The starting design is a 75-residue helical minibinder set against a DUF6221 family protein from Micromonospora. All structures here are models, and every reported gain, loss or tie is a computational estimate.

Target: MGELGTWLRAQLDAVETETRNLLAEAQRVSLTLKEPRLLGREIPGWHSWRDVEQVCVDRLAELAVMRRVVDEHDPTDPCDAHDASLRTVPCDTVLLVALAFARRPGYQERWRLP

Starting design: MTEEEILNMSDDEIIARLKAIKEKAIRTGNDLLAKVIDFLIEQIAPYMDSQGDDDEDEDVLRALLRMIRVVLNRQ

Computed backbone of the complex, before any changes:
């Protein structure tokens, strides 16, 4: 697993952990507010916490797809016909996934596809 | 930072700290955290200005403070 694959998996792990933490807290808030009759249906943000939950769930699904793609193309076998000594060249598929994280610290511009 | 420390901060100070974290989140591609912060800012004034006359207002305030604490303890 090369430098890109190591960094990218670290980003996937970090974003997944953060998203799960935010989801858990949003769910806890939603449970606290789940009796609208006692608080009134006019409580601002009650529906916004549901929206935060949904965005977190959708993000986790996206990360699962990205992780599966990285796992299938990052190397116990080379992505192309190169032997293992040549796997320092990143596969285009992994480079495309890494583009989703290009604003994050540690992204290297040499990984950016034209 | 503790929930008690946050409860003793002014609304303006809490909002300023949340905005600073939001700006860093946007710079580093954490759009989800930025959305959560926008939501927290919108919730602060109604509940921090409340006198908390019943148990349900206190429960809502405590839940809000818990989420604010989670966000403020991130870097």

The binder's third and fourth helices make most of the contact. On the third, Leu32 and Val36 meet target Leu22, while Phe39 and Leu40 rest on target Trp49. On the fourth, Ala63 touches target Val29, and Met67 lies against target Glu25, Ala26 and Trp49. Nearer the edge, binder residues Ile26, Thr28 and Asp31 meet the target loop running from Arg103 to Pro105. This design is the current lead until a variant improves on it.

## Trial 1: V60I

What does V60I do to the predicted interaction with the target?

Result: Nothing notable; it holds, and the lead stays. Binder Val60 touches target Leu33, whereas the slightly larger isoleucine meets target Leu38 and Ile43. Trading one hydrophobic contact for another may be an even exchange. Salt bridges also appear from binder Asp54 and Asp59 to target Arg41 and Arg37, without evident benefit.

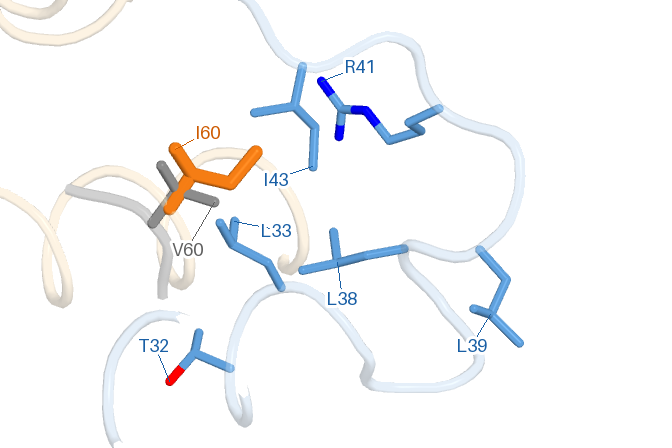
V60I near target Leu33, Leu38 and Ile43, with the old side chain gray, the new one orange and target residues blue. These views use one predicted model apiece and draw its polar contacts as dashes; the discussion ignores those that don't recur across predictions.

## Trial 2: G29H and V70H

Is predicted binding impaired by G29H with V70H?

Result: Yes, it is impaired. Binder Gly29, in a loop, only grazes target Arg103, and Val70, on the fourth helix, rests against target Glu25. The variant cannot be placed reliably. Histidine might restrict the loop or crowd the helix face, but the two effects cannot be separated.

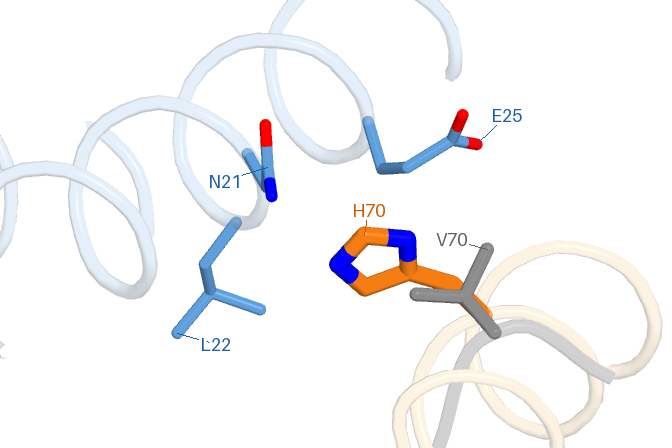
V70H beside target Asn21, Leu22 and Glu25.

## Trial 3: L32R and V60M

Is the L32R, V60M variant predicted to bind more strongly than the current lead?

Result: No, more weakly. Binder Leu32 nestles among target Thr19, Leu22, Val55 and Cys56, and Val60 touches target Leu33. The new pose is uncertain. Putting a charge in Leu32's largely nonpolar surroundings is a plausible cost, though the methionine may contribute.

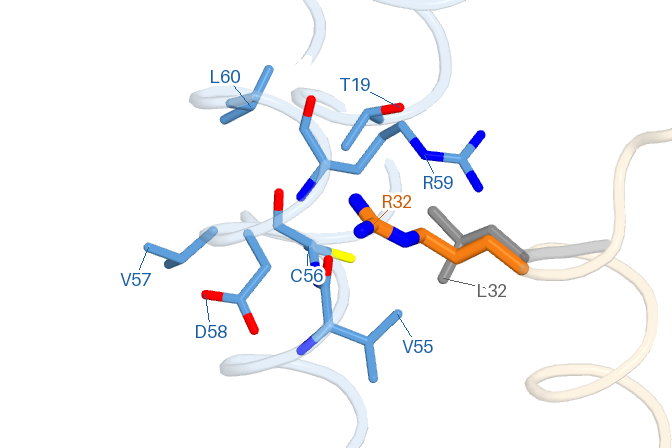
L32R near target Thr19, Val55, Cys56 and Arg59, with the variant laid onto the earlier design's pose.

## Trial 4: D31S and M67G

Which label fits the computed effect of D31S with M67G: beneficial, detrimental or neutral?

Result: Detrimental. Serine cannot keep binder Asp31's salt bridge to target Arg103. Glycine removes the side chain with which Met67 covers target Glu25, Ala26 and Trp49, and it also tends to destabilize helices. Either loss could matter, and no dependable pose emerges.

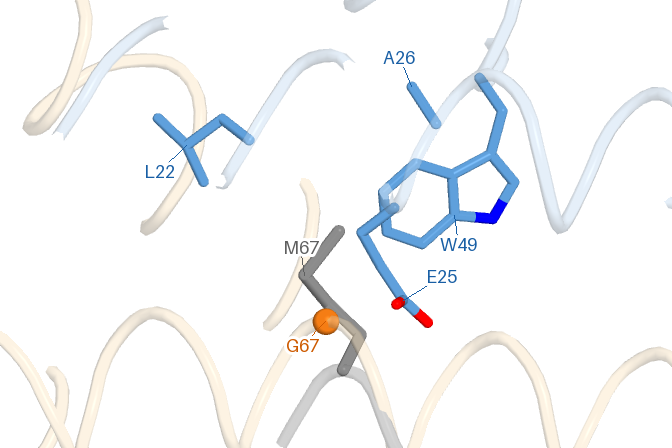
M67G opposite target Leu22, Glu25, Ala26 and Trp49.

## Trial 5: T28S

How does T28S affect the modelled interaction?

Result: It holds about level, so the lead is unchanged. Binder Thr28, on the second helix, leans on target Pro105. Serine keeps the hydroxyl and drops a methyl group, which seems dispensable, although the variant's pose is too uncertain to show what serine touches.

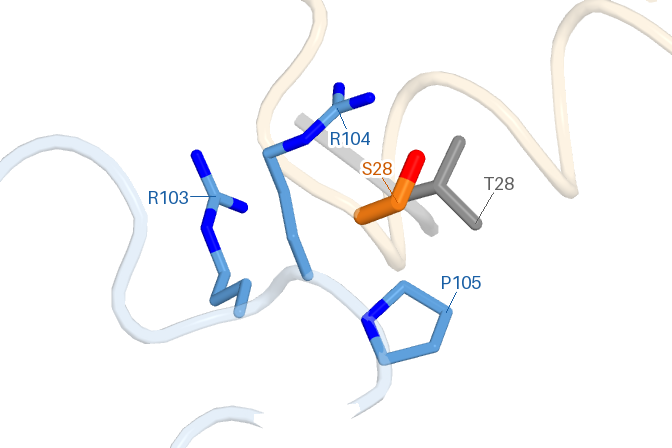
T28S beside target Arg103, Arg104 and Pro105.

## Trial 6: L40F and A63V

Do L40F and A63V impair predicted binding?

Result: Yes, they do. Binder Leu40 sits against target Trp49, and Ala63 against target Val29. Both mutations add bulk where the proteins already touch, so crowding is a reasonable guess, but there is no trustworthy pose to confirm it.

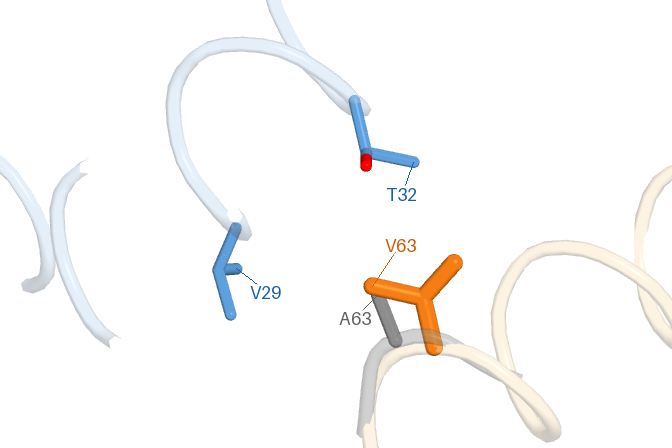
A63V near target Val29 and Thr32, with the variant laid onto the earlier design's pose.

## Trial 7: L33K and M67R

Is the L33K, M67R variant expected to be a stronger binder than the current lead?

Result: No, a weaker one. Binder Leu33 only brushes target Glu18, while Met67 occupies the patch by target Ala26 and Trp49. The variant's placement is unresolved. Arginine may suit that nonpolar patch poorly despite target Glu25 nearby, and lysine could disturb the binder's own packing.

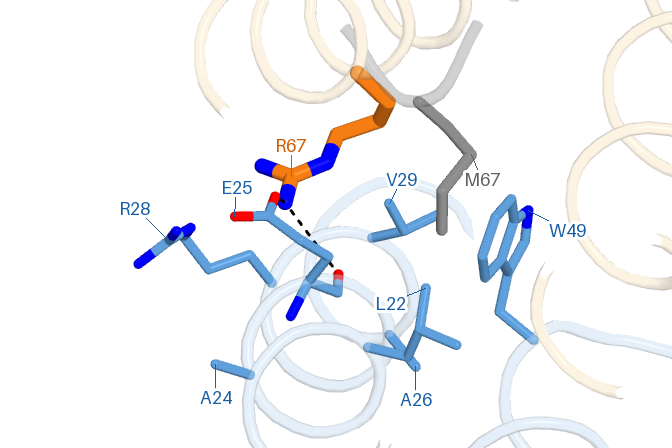
M67R among target Leu22, Glu25, Ala26 and Trp49.

## Trial 8: T28A and V70R

Is T28A with V70R predicted to be beneficial, detrimental or neutral?

Result: Detrimental. Binder Thr28 touches target Pro105, and Val70 touches target Glu25; the replacements cannot be located with confidence. Arginine might have paired with that glutamate, yet no gain appears. With trial 2, this hints that position 70 dislikes large polar residues, though neither trial isolates it.

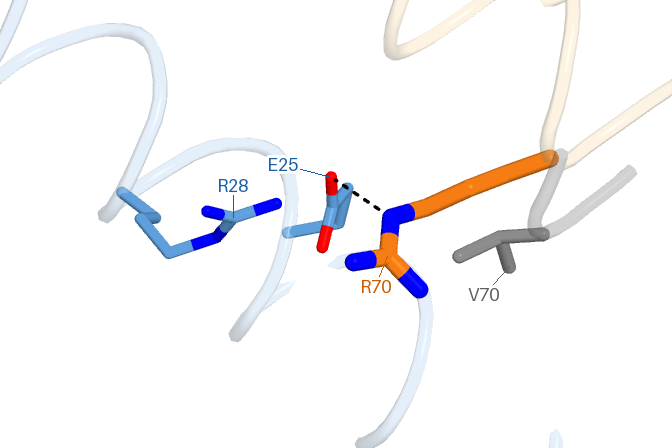
V70R near target Glu25 and Arg28.

## Trial 9: K35R and P46A

What do K35R and P46A do to the predicted interaction?

Result: They tighten it, and the variant becomes the current lead. Neither original residue, both on the binder's third helix, touches the target consistently. Arg35 now just reaches target Val55, and Ala46 stays clear, so contacts do not explain the gain. Replacing proline may steady the helix by restoring a backbone hydrogen bond donor.

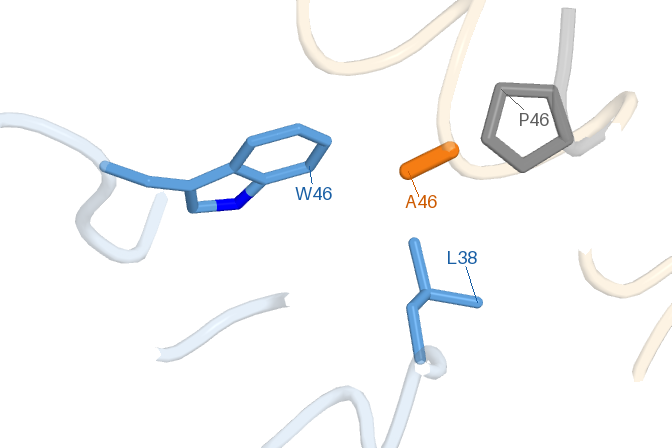
P46A near target Leu38 and Trp46, with the old binder laid onto the new pose.

## Trial 10: T28E and V60I

Is computed binding impaired by T28E with V60I?

Result: Not at all; it is enhanced, and both mutations are carried forward. In the preceding lead, binder Thr28 only skims the target loop from Arg103 to Pro105, whereas Glu28 settles against Arg104 and Pro105. Binder Ile60 keeps target Leu33 and adds Leu39. Binder Phe39 and Val70 also pick up target Ile43 and Asn21, respectively.

An acid plausibly suits this arginine-rich loop, though no salt bridge is seen. V60I alone was neutral, which points toward glutamate, but that was in an earlier design.

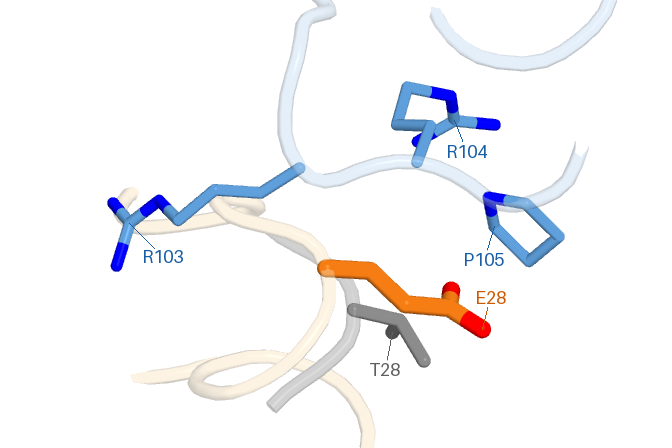
T28E beside target Arg103, Arg104 and Pro105.

## Trial 11: R27D and E28R

Does the R27D, E28R variant bind more strongly than the current lead in the model?

Result: No, more weakly. Binder position 27 has only a glancing contact with target Arg103 before and after. Arg28 keeps target Pro105 but loses Arg104, possibly through charge repulsion. A new salt bridge between binder Glu56 and target Arg37 does not compensate.

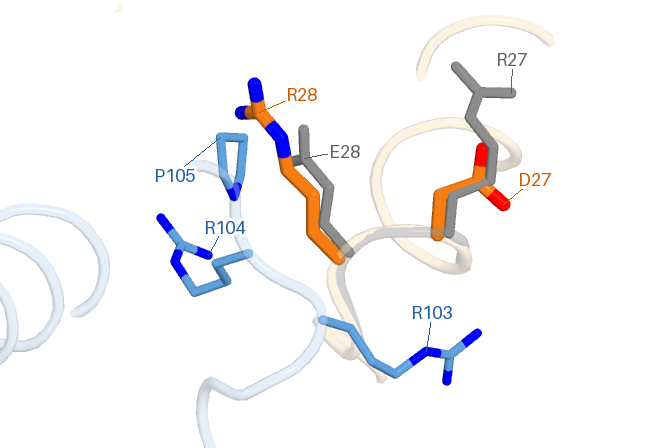
E28R and R27D beside target Arg103, Arg104 and Pro105.

## Trial 12: E56W and A63V

Which label suits the predicted effect of E56W with A63V: beneficial, detrimental or neutral?

Result: Detrimental, by a wide margin. Binder Glu56 lightly touches target Lys34, Glu35 and Leu38, and Ala63 meets target Val29. The variant has no reliable pose. Valine again accompanies a loss, but a bulky tryptophan beside the target loop could also be responsible.

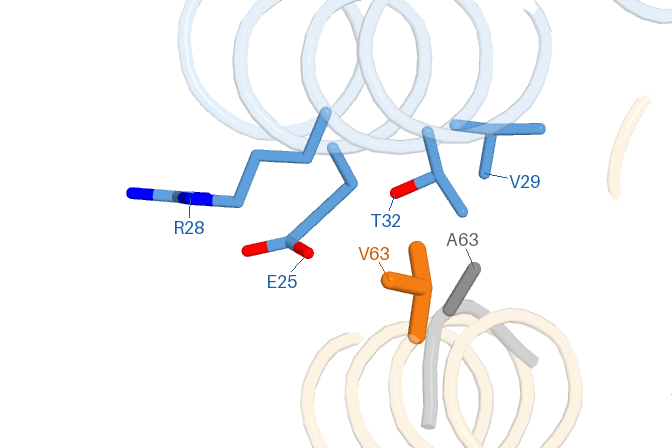
A63V near target Glu25, Arg28, Val29 and Thr32.

## Trial 13: L64I

What does L64I do to the modelled interaction?

Result: It tightens it, giving a new lead. Leu64, on the binder's fourth helix, rests on target Trp49; isoleucine keeps that contact and also reaches target Leu39. Binder Phe39 loses target Ile43. As the only mutation, L64I earns the credit, perhaps because its branching fits this hydrophobic surface better at the same size.

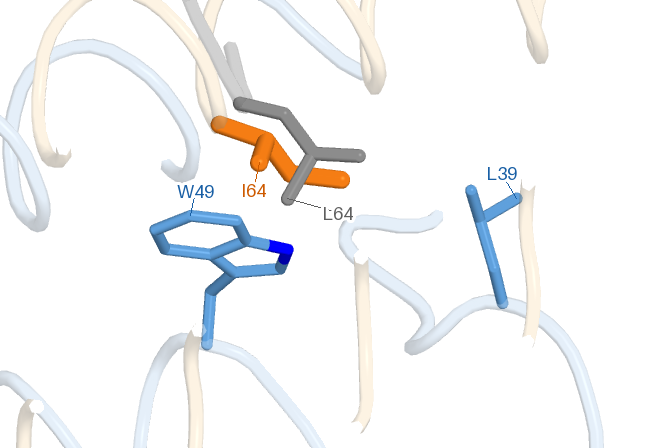
L64I beside target Leu39 and Trp49.

## Trial 14: E28T and Y47F

Is predicted binding impaired by E28T with Y47F?

Result: Yes, severely. Binder position 28 touches target Pro105 either way, but loses its charge. On the third helix, Tyr47 lies against target Leu39, while Phe47, lacking the hydroxyl, makes no lasting contact. Binder Ile60, Ile64 and Met67 lose target Leu33, Trp49 and Leu22, respectively, although Phe39 regains target Ile43. This suggests a broad loosening that neither mutation can be blamed for alone.

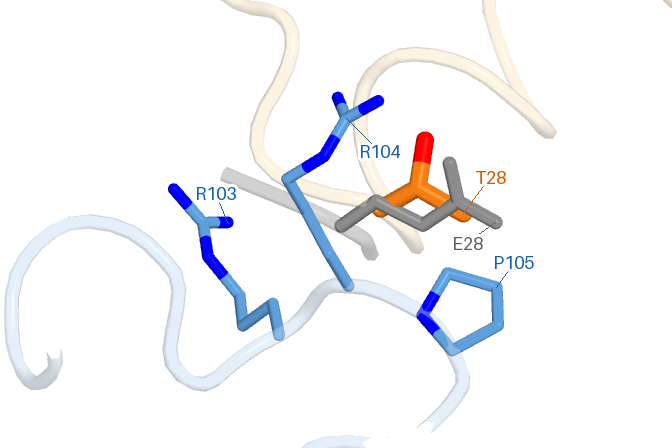
E28T beside target Arg103, Arg104 and Pro105.

## Trial 15: E28K and R66P

Is the E28K, R66P variant a stronger predicted binder than the current lead?

Result: No, a weaker one. Binder Glu28 rests on target Pro105, while lysine merely grazes that positively charged loop. Binder Arg66 lies against target Arg28; proline removes this pairing of like charges, but hardly reaches target Glu25 and probably distorts the fourth helix. Among other shifts, binder Ala63 moves from target Val29 to Leu33, and Tyr47 loses target Leu39.

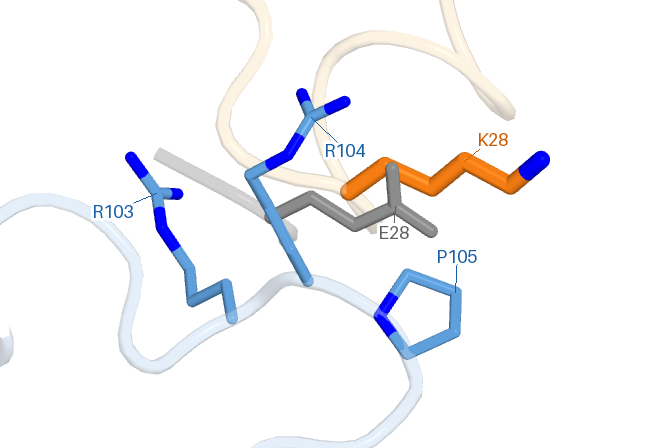
E28K beside target Arg103, Arg104 and Pro105.

## Trial 16: E42P and A63V

Is the computed effect of E42P with A63V beneficial, detrimental or neutral?

Result: Strongly detrimental. Binder Glu42 lies against target Ile43, whereas proline only brushes target Pro44 and may kink the third helix. Binder Ala63 touches target Val29 and Trp49, while valine touches Val29 and Thr32. The whole pose shifts, with binder Leu32 leaving target Thr19 and Arg59 for Leu22. Valine may be too bulky here, though it has always come with another mutation.

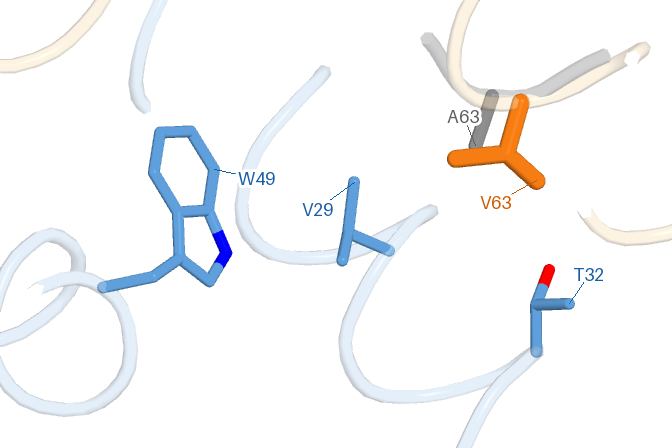
A63V among target Val29, Thr32 and Trp49.

## Trial 17: R66E and M67I

How do R66E and M67I affect the predicted interaction?

Result: They loosen it greatly. Binder Arg66 adjoins target Arg28, and Met67 now spans target Leu22, Glu25, Ala26, Trp49 and Val52. Glutamate looks a natural partner for that arginine, but target Glu25 is also close, and isoleucine lacks methionine's reach. With the pose unresolved, both explanations remain tentative.

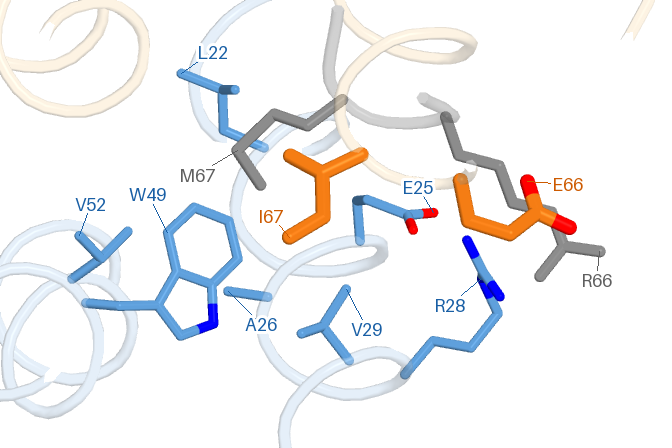
M67I and R66E near target Leu22, Glu25, Arg28 and Trp49.

## Trial 18: I60S and R74N

Do I60S and R74N impair modelled binding?

Result: Not at all; they enhance it, and the variant takes the lead. Binder Ile60 touches target Leu33, Arg37 and Leu39, while serine has no consistent partner. Further along the fourth helix, Arg74's salt bridge to target Glu18 gives way to a hydrogen bond from Asn74 to target Asn21. Binder Phe39 gains target Ser48, but Leu32 loses target Thr19, Ile64 loses target Trp49, and Gln43 loses a hydrogen bond to the backbone of target Leu39.

These contacts do not readily explain the gain. Shorter side chains might let the helix seat differently.

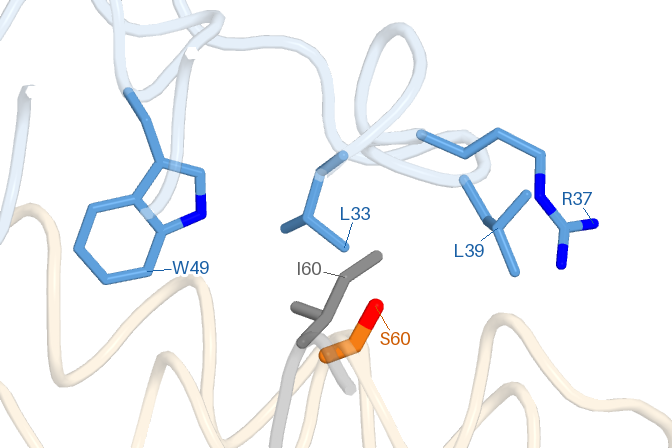
I60S near target Leu33, Arg37, Leu39 and Trp49.

## Trial 19: R35K and M67L

Is the R35K, M67L variant predicted to bind more strongly than the current lead?

Result: No, far more weakly. Binder position 35 rests on target Trp46 as either arginine or lysine. Leu67 keeps target Leu22 and Trp49 but gives up Met67's contacts with Glu25 and Ala26, and binder Ala63 loses target Trp49. The visible losses implicate leucine's shorter, branched shape, although R35K may share the cost.

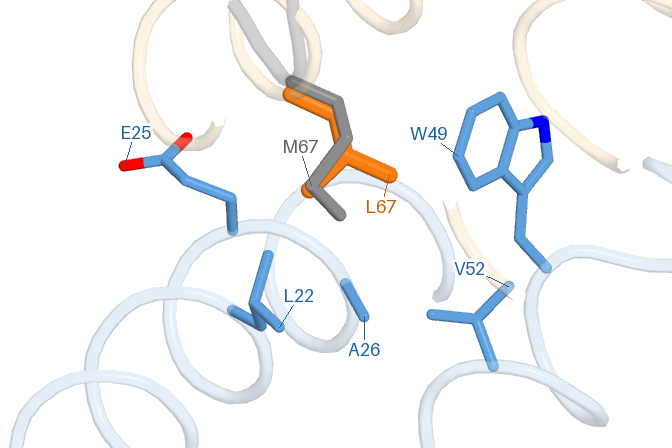
M67L among target Leu22, Glu25, Ala26, Trp49 and Val52.

## What this target wants

The best design comes from trial 18 and differs from the start by T28E, K35R, P46A, V60S, L64I and R74N. Its predicted binding is far better, and its interface is modelled with confidence.

Final design: MTEEEILNMSDDEIIARLKAIKEKAIREGNDLLARVIDFLIEQIAAYMDSQGDDDEDEDSLRAILRMIRVVLNNQ

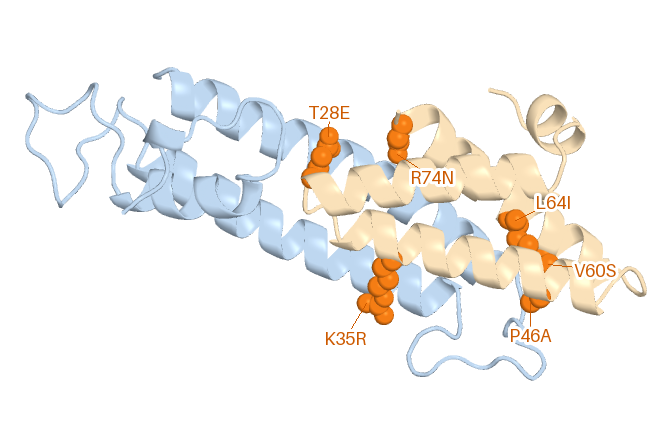
The final complex, with the target pale blue, the binder pale orange and side chains that differ from the start as orange spheres.

The predictions favor a hydrophobic center over target Leu22, Val29 and Trp49. On the binder, that means aromatic Phe39, long and flexible Met67, small Ala63, and compact valines at 36 and 70, with Leu32 alongside on target Val55 and Cys56. Isoleucine is favored over leucine at binder position 64, the only gain traced to a single mutation, although it is not among the final design's main contacts.

Around the edge, the models favor binder Glu28 by the target's arginine-rich loop, Arg35 on target Trp46, and Asn74 hydrogen bonding to target Asn21. Binder Ile26 and Asn30 hydrogen bond to target Arg103 and Glu18, respectively, and binder Asp49 pairs with target Arg41. Position 60 need not be hydrophobic.

The predictions argue against replacing binder Met67, enlarging Ala63, putting positive charge at 28 or 32, placing large polar residues at 70, or introducing proline into the contacting helices. Each warning rests on paired mutations, so it is an inference about the individual position.